# A helical minibinder for a fungal CENP-V/GFA domain

The target is a CENP-V/GFA domain-containing protein from the Aspergillaceae.

Target sequence: MPYTGRCNCTSISITLPAQPERSVACHCLNCKKAGGGSFSINYFINQDDMTIEDPSQAMKIYHDPNTSSGNKIQRHFCSSCGSPLFTLSPKVPGKAYLKAALFDSVSKPESVFFGDKQEEWVSISTA

Starting binder, 69 residues: GREERVRAKVRELVAEVERTMAALPPEHVDPEMRRITREVARRVDSMSLAELQFAEMTKLVMLGLLNIS

Predicted complex (target, then binder):
Amino acid sequence: MPYTGRCNCTSISITLPAQPERSVACHCLNCKKAGGGSFSINYFINQDDMTIEDPSQAMKIYHDPNTSSGNKIQRHFCSSCGSPLFTLSPKVPGKAYLKAALFDSVSKPESVFFGDKQEEWVSISTA
Amino acid sequence: GREERVRAKVRELVAEVERTMAALPPEHVDPEMRRITREVARRVDSMSLAELQFAEMTKLVMLGLLNIS
């Protein structure tokens, strides 16, 4: 079954062929700042699996150089409502980190990374 | 064959992740990524195709997150 997520204002939708079985959690500071939460939940997927509908051309890209590696990454977001959508890294061409929060039902994470930066009051089950 | 192509890719990704981690201050490197990467490096020659495909995906995830963080 197709699996569709939307930004907060609904002007952008992103559809995958199916809900991914598992997600990836990340506690790095950049992920927290980009999403405004205490960690991020992402689907690591092929860019070609995303069908993006953006009739208002609201999607913009922030070319973010402020990374520990110094490599620029591409943070896609809705310029109408600010919702983060997905992030591309040139070190991993053809893949995307798609924000799971765009979707009503979110898959359990397979992996939790940067757990040393996890807030002490946060706990994530991967079982 | 396909198995040997994936095994070679996993070796390349392990090396790339290791280089990326070595170039960062230690406090910017996830200790779990370091642990998993050592284990894959130790086992890569004996992994099945299914194990290699999982390791490839995991190394790609790590490489991206190291560059996003």
């Amino acid at each position: 079954m197709p699996y569709t997520g939307r930004c907060n204002c609904t002007s952008i939708s992103i559809t995958l062929p199916a809900q991914p079985e598992r997600s990836v959690a990340c506690h790095c500071l950049n992920c927290k700042k980009a999403g405004g939460g205490s960690f991020s939940i992402n689907y690591f997927i092929n860019q070609d699996d995303m069908t993006i509908e953006d009739p208002s051309q609201a999607m913009k890209i922030y070319h973010d150089p402020n990374t520990s590696s110094g490599n620029k990454i591409q943070r896609h977001f809705c310029s109408s409502c600010g919702s983060p959508l997905f992030t591309l890294s040139p070190k991993v061409p053809g893949k995307a980190y798609l924000k799971a929060a765009l979707f009503d039902s979110v898959s359990k994470p397979e992996s939790v990374f940067f757990g040393d930066k996890q807030e002490e009051w946060v706990s994530i089950s991967t079982a | 064959g396909r198995e040997e192509r994936v095994r070679a890719k996993v070796r390349e990704l392990v090396a790339e992740v290791e280089r990326t981690m070595a170039a960062l201050p230690p406090e910017h490197v996830d200790p779990e990524m370091r642990r998993i990467t050592r284990e894959v490096a130790r086992r890569v020659d004996s992994m099945s195709l299914a194990e290699l495909q999982f390791a490839e995906m995991t190394k790609l995830v790590m490489l991206g997150l190291l560059n996003i963080s």

The target's site combines a largely hydrophobic strand surface (Val24, Phe44, Tyr97, Phe113) with a polar loop (Thr67 to Ser69) and charged residues such as Lys91, Glu110 and Asp116. The binder meets it mainly through helix 3. All structures and outcomes here are computed predictions, unverified by experiment. Each design mutates the template, meaning the best design so far.

## Helix 3 and the outlying contacts

As a variant of the template, E16K with P31E is predicted to be a far weaker binder. Binder Glu16 grazes target Lys91, and binder Pro31 rests against target Asp116. Both mutations could bring like charges together, but the design has no reliable pose in which to check this.

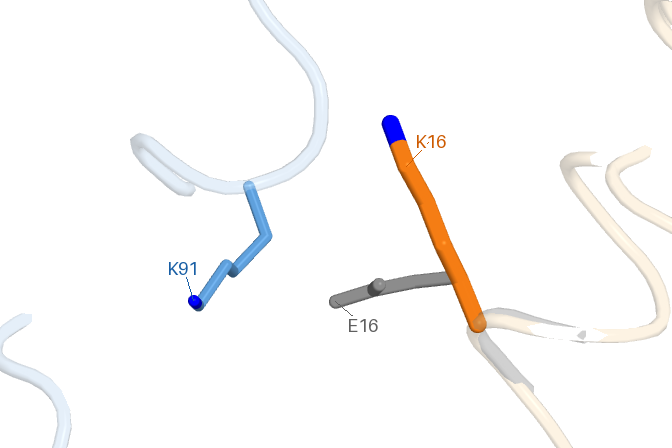
E16K laid onto the template's pose near target Lys91, with the old side chain gray, the new one orange and the target blue. Each close-up shows one of several predicted models, with close polar atoms joined by dashes; the description keeps to bonds found in a majority of the models.

The L60F, L65G design is flagged sharply down in predicted affinity. Binder Leu60 lies against target Phe44 and Val92, while binder Leu65 covers target Cys26, Tyr97 and Phe113. No dependable complex emerges. Glycine removes that cover and may loosen the helix, though the bulkier Phe60 could also contribute.

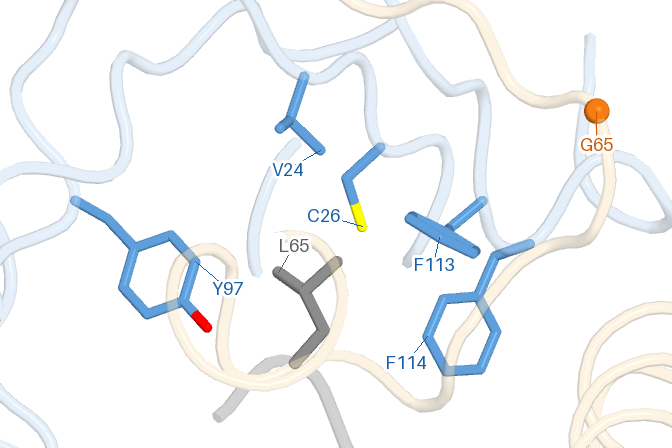
L65G overlaid on the template's pose, beside target Cys26, Tyr97 and Phe113.

Predicted affinity for the L60P, L65E variant drops steeply. The same leucines are lost, and the binder's placement is again uncertain. Proline tends to break helices, and glutamate would bring a charge onto a hydrophobic patch.

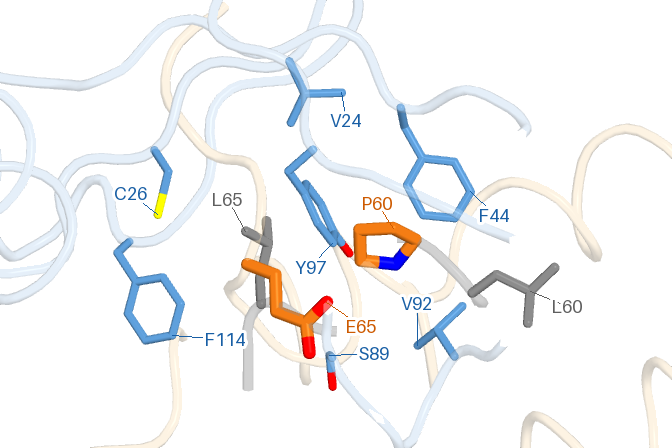
L65E and L60P on the template's pose, with target Cys26, Phe44, Val92 and Tyr97.

With A15E and S69P, the template is expected to become a much weaker binder. Binder Ala15 has no lasting contact, but the binder's terminal Ser69 touches target Cys28 and Phe114 and hydrogen-bonds through its backbone to target Ser68. Proline may disturb that backbone arrangement, although no convincing pose is available to show it.

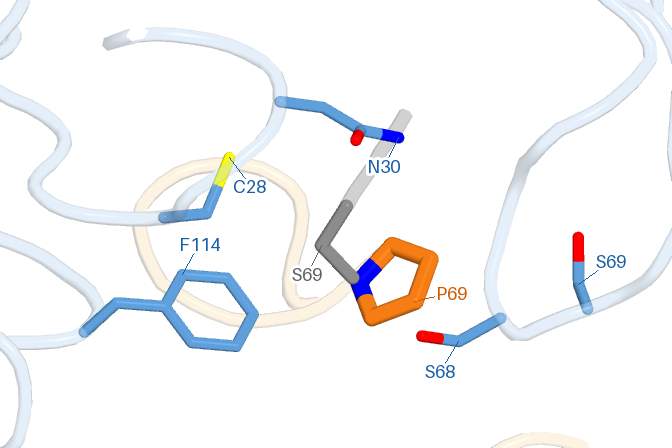
S69P superimposed on the template's pose, near target Cys28, Ser68 and Phe114.

For L24M with M57K, the affinity prediction is far down. Binder Leu24 leans on target Ser68 and Ser69, and binder Met57 on target Phe44. The design cannot be placed with confidence; one possibility is that lysine suits the aromatic contact poorly.

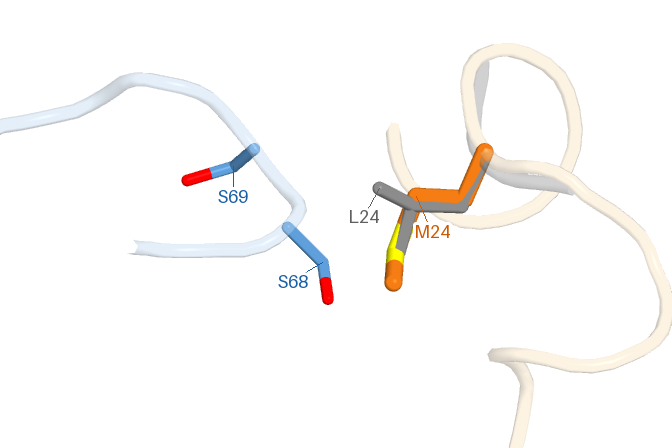
L24M laid onto the template's pose beside target Ser68 and Ser69.

## The polar loop and the neighboring strands

Predicted affinity for the H28N, I68M variant goes up, and it becomes the template. Binder Asn28 keeps the histidine's hydrogen bond to target Ser68. Binder Met68, like isoleucine, sits against target Ile73, Thr87 and Tyr97, while binder Val61 loses touch with target Phe113. Flexible methionine may fit more comfortably, but the contacts do not explain the gain.

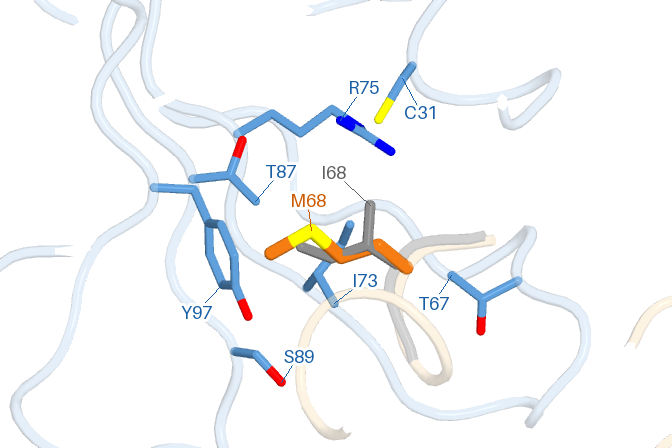
I68M among target Ile73, Thr87 and Tyr97.

As a variant of this template, L24E with M62W and L65Y is modelled as a far weaker binder. Binder Met62 and Leu65 both touch target Phe113, where larger rings may not fit, and binder position 24 gains a charge beside the polar loop. Without a trustworthy pose, the cause stays open.

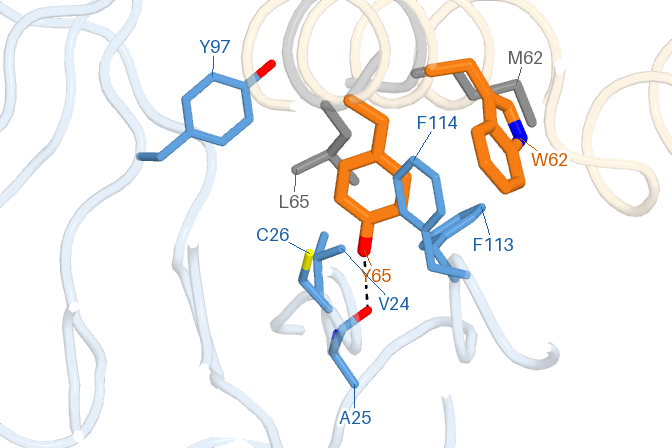
L65Y and M62W near target Cys26, Tyr97 and Phe113.

The L60Q, N67D design is flagged up in predicted affinity, and both mutations are carried forward. Binder Asn67 hydrogen-bonds to target Ser69 and Asn71; Asp67 instead engages the backbones and side chains of target Ser68 and Ser69. A carboxylate suits this cluster of amides and hydroxyls, especially with target Lys91 nearby. Binder Gln60 keeps target Phe44 but gives up Val92. Elsewhere in the binder, Val61 regains target Phe113, Leu24 leaves the polar loop and Asn28 loses its hydrogen bond. The aspartate network is a plausible cause, though neither mutation is tested alone.

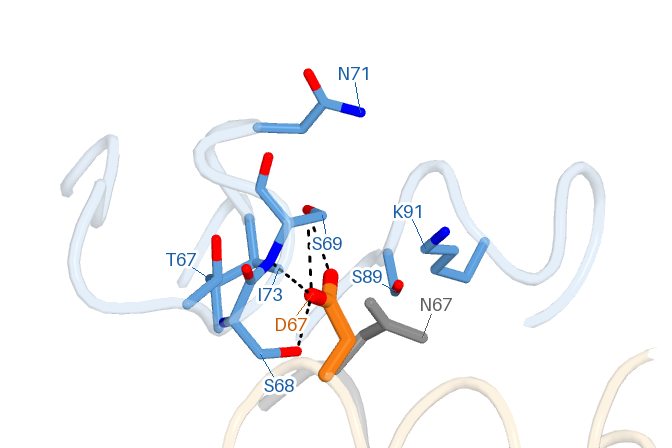
N67D beside target Thr67, Ser68, Ser69 and Lys91.

## Along the strand surface

Predicted affinity for the D45G, F54H, M57Y variant rises, making it the new template. Binder position 45 has no steady contact before or after. Binder His54 keeps the phenylalanine's packing against target Glu110 and adds a hydrogen bond, which a phenyl ring cannot offer. Binder Tyr57 takes over the contact with target Phe44, perhaps benefiting from an aromatic partner. The backbone of binder Leu65 also gains a hydrogen bond to target Tyr97.

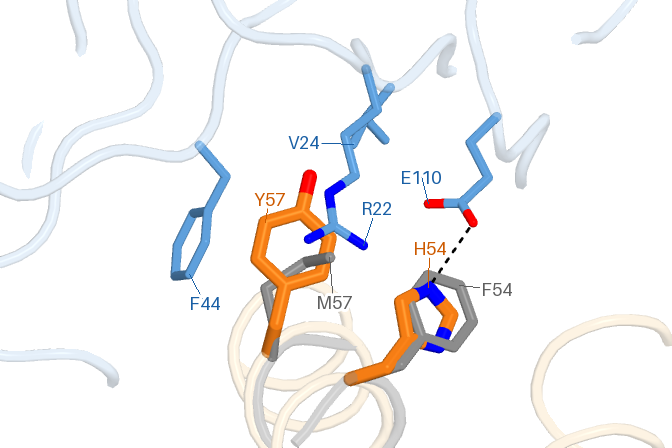
M57Y and F54H with target Arg22, Val24, Phe44 and Glu110.

Carrying L63Y and L66A, the binder is predicted to be far weaker than the template. Both leucines only brush the target, and binder Tyr63 adds a hydrogen bond to target Lys91. However, binder Gly64 loses its backbone bond to target Tyr97, and binder Leu65 and His54 lose packing against target Cys26 and Glu110, respectively. This suggests that helix 3 sits less well.

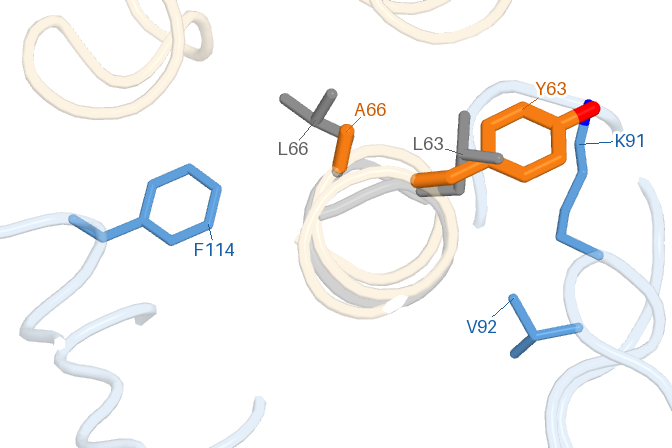
L63Y and L66A near target Lys91, Val92 and Phe114.

For A15E, Q60L and L65W together, the affinity prediction is sharply down. Binder Glu15 makes no steady contact, Leu60 recovers target Val92, and Trp65 reaches additional target residues, Val24, Cys31 and Asn42. Meanwhile, binder Asp67 loses its bonds to the backbone of target Ser68. The large indole may gain contact at the expense of the fit at the polar loop.

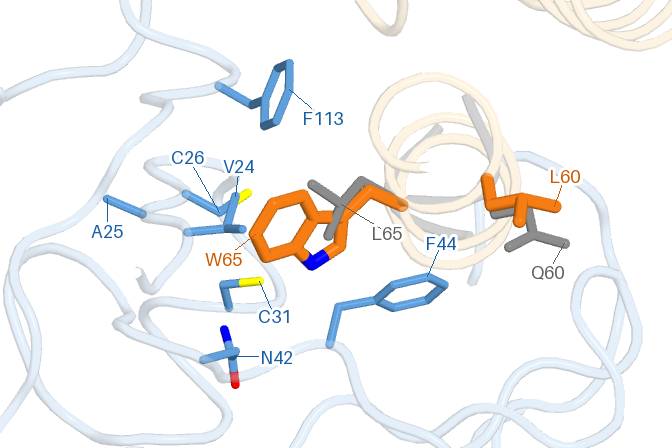
L65W and Q60L among target Val24, Cys26, Cys31, Asn42 and Phe44.

## Around target Phe114

Predicted affinity for the K59L, S69N variant stays about the same, and the template is retained. Binder position 59 has no lasting contact in either form, and binder Asn69 touches target Cys28 and Phe114 as serine does. New contacts with target Phe113 may offset losses elsewhere, including the bond from binder Leu65 to target Tyr97.

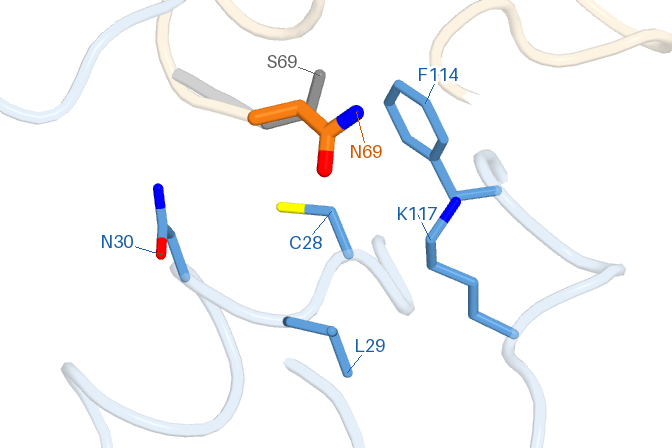
S69N beside target Cys28, Asn30 and Phe114.

As a variant of the template, D30N with L63I is expected to bind far more weakly. Binder Asp30 lies against target Phe113 and Phe114 and hydrogen-bonds to the latter's backbone. Asparagine trades all of this for a bond to target Asp116, while binder Ile63 settles against target Lys91 and Val92. The aspartate's contacts may be worth more than relief from its like-charge pairing with Asp116, though isoleucine could also strain the helix.

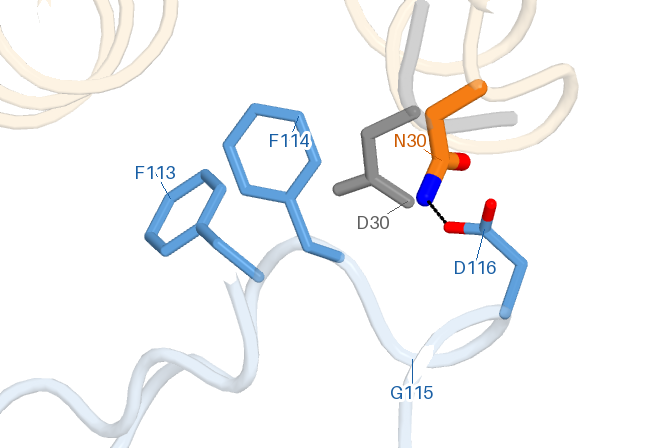
D30N with target Phe113, Phe114, Gly115 and Asp116.

## The two ends of helix 3

The H54F, Y57M design is flagged down in predicted affinity. Restoring these starting residues preserves packing against target Glu110 and Phe44 but removes the hydrogen bond to Glu110. Because binder Gly45 remains, the comparison supports His54 and Tyr57 as a useful pair, without separating them.

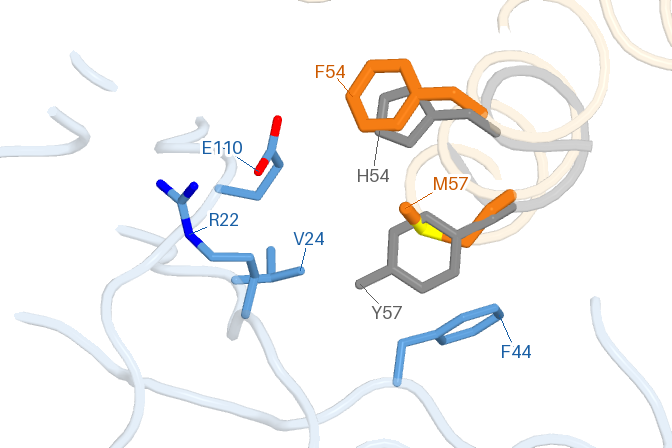
Y57M and H54F near target Phe44 and Glu110.

Predicted affinity for the G64A, L66R, D67T variant falls steeply. Binder Ala64 touches target Phe44, but the backbone bonds from binder positions 61, 64 and 65 to target Tyr97 disappear, suggesting little room for a methyl group. Binder Thr67 exchanges the aspartate's loop network for a bond to target Ser89. A new bond from binder Arg66 to target Ser68 apparently cannot compensate.

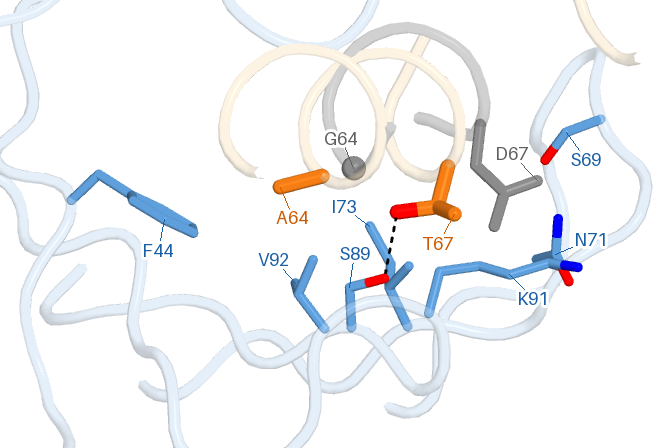
D67T and G64A with target Phe44, Ser69, Asn71, Ser89 and Lys91.

With M33A, Y57K and L66E, the binder is modelled as much weaker than the template. Binder Ala33 loses the methionine's contacts with target Phe113 and Phe114, although binder Glu66 now reaches Phe114. Binder Lys57 leaves target Phe44 for a salt bridge with target Glu110, which loses its contacts with binder His54. The charge pair seems a poor exchange for the lost packing.

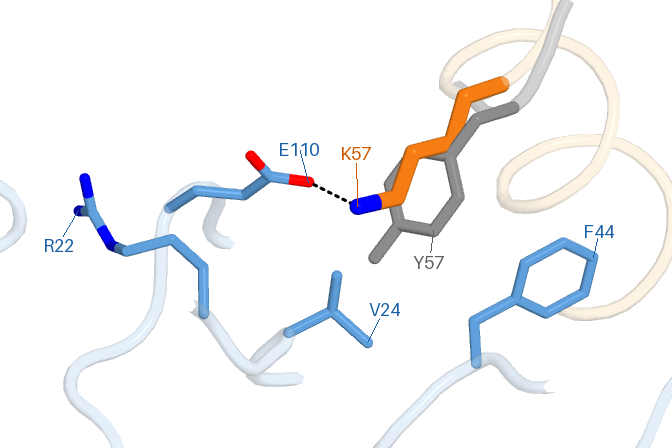
Y57K with target Arg22, Val24, Phe44 and Glu110.

## The whole interface

The best design carries H28N, D45G, F54H, M57Y, L60Q, N67D and I68M. It is predicted to bind far better than the starting design, with a confidently modelled interface.

Final sequence: GREERVRAKVRELVAEVERTMAALPPENVDPEMRRITREVARRVGSMSLAELQHAEYTKQVMLGLLDMS

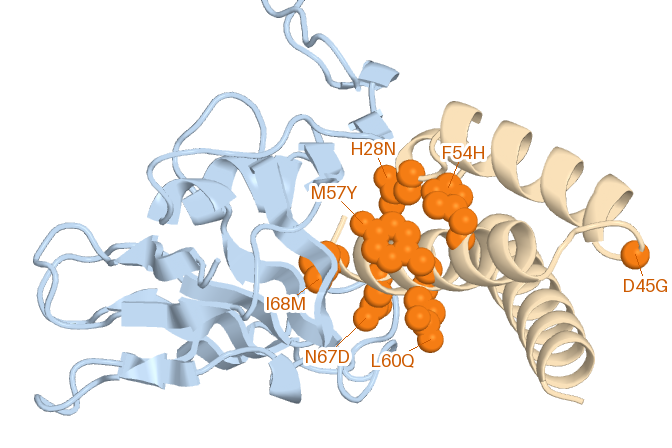
The final complex, with the target pale blue, the binder pale orange and side chains that differ from the start as orange spheres.

The predictions favor a helix that lays medium-sized hydrophobic side chains on the target's strands: binder Val61, Met62, Leu65 and Met68, with Gly64 apparently letting the backbone approach target Tyr97. At one end, they favor aspartate at binder position 67, facing target Ser68 and Ser69. At the other, they favor histidine at 54 for target Glu110, with tyrosine at 57 and glutamine at 60 against target Phe44. Binder Asp30 and Met33 complete the interface at target Phe113 and Phe114.

Since the mutations come in groups, the cautions about single positions are inferences. The predictions argue against glycine, charge or large rings at binder position 65, lysine at 57, proline in helix 3 or at the terminus, and replacing Asp30, Met33, Gly64, Leu66 or Asp67. Added contacts appear to be of little value when they displace the hydrogen bonds and packing already in place.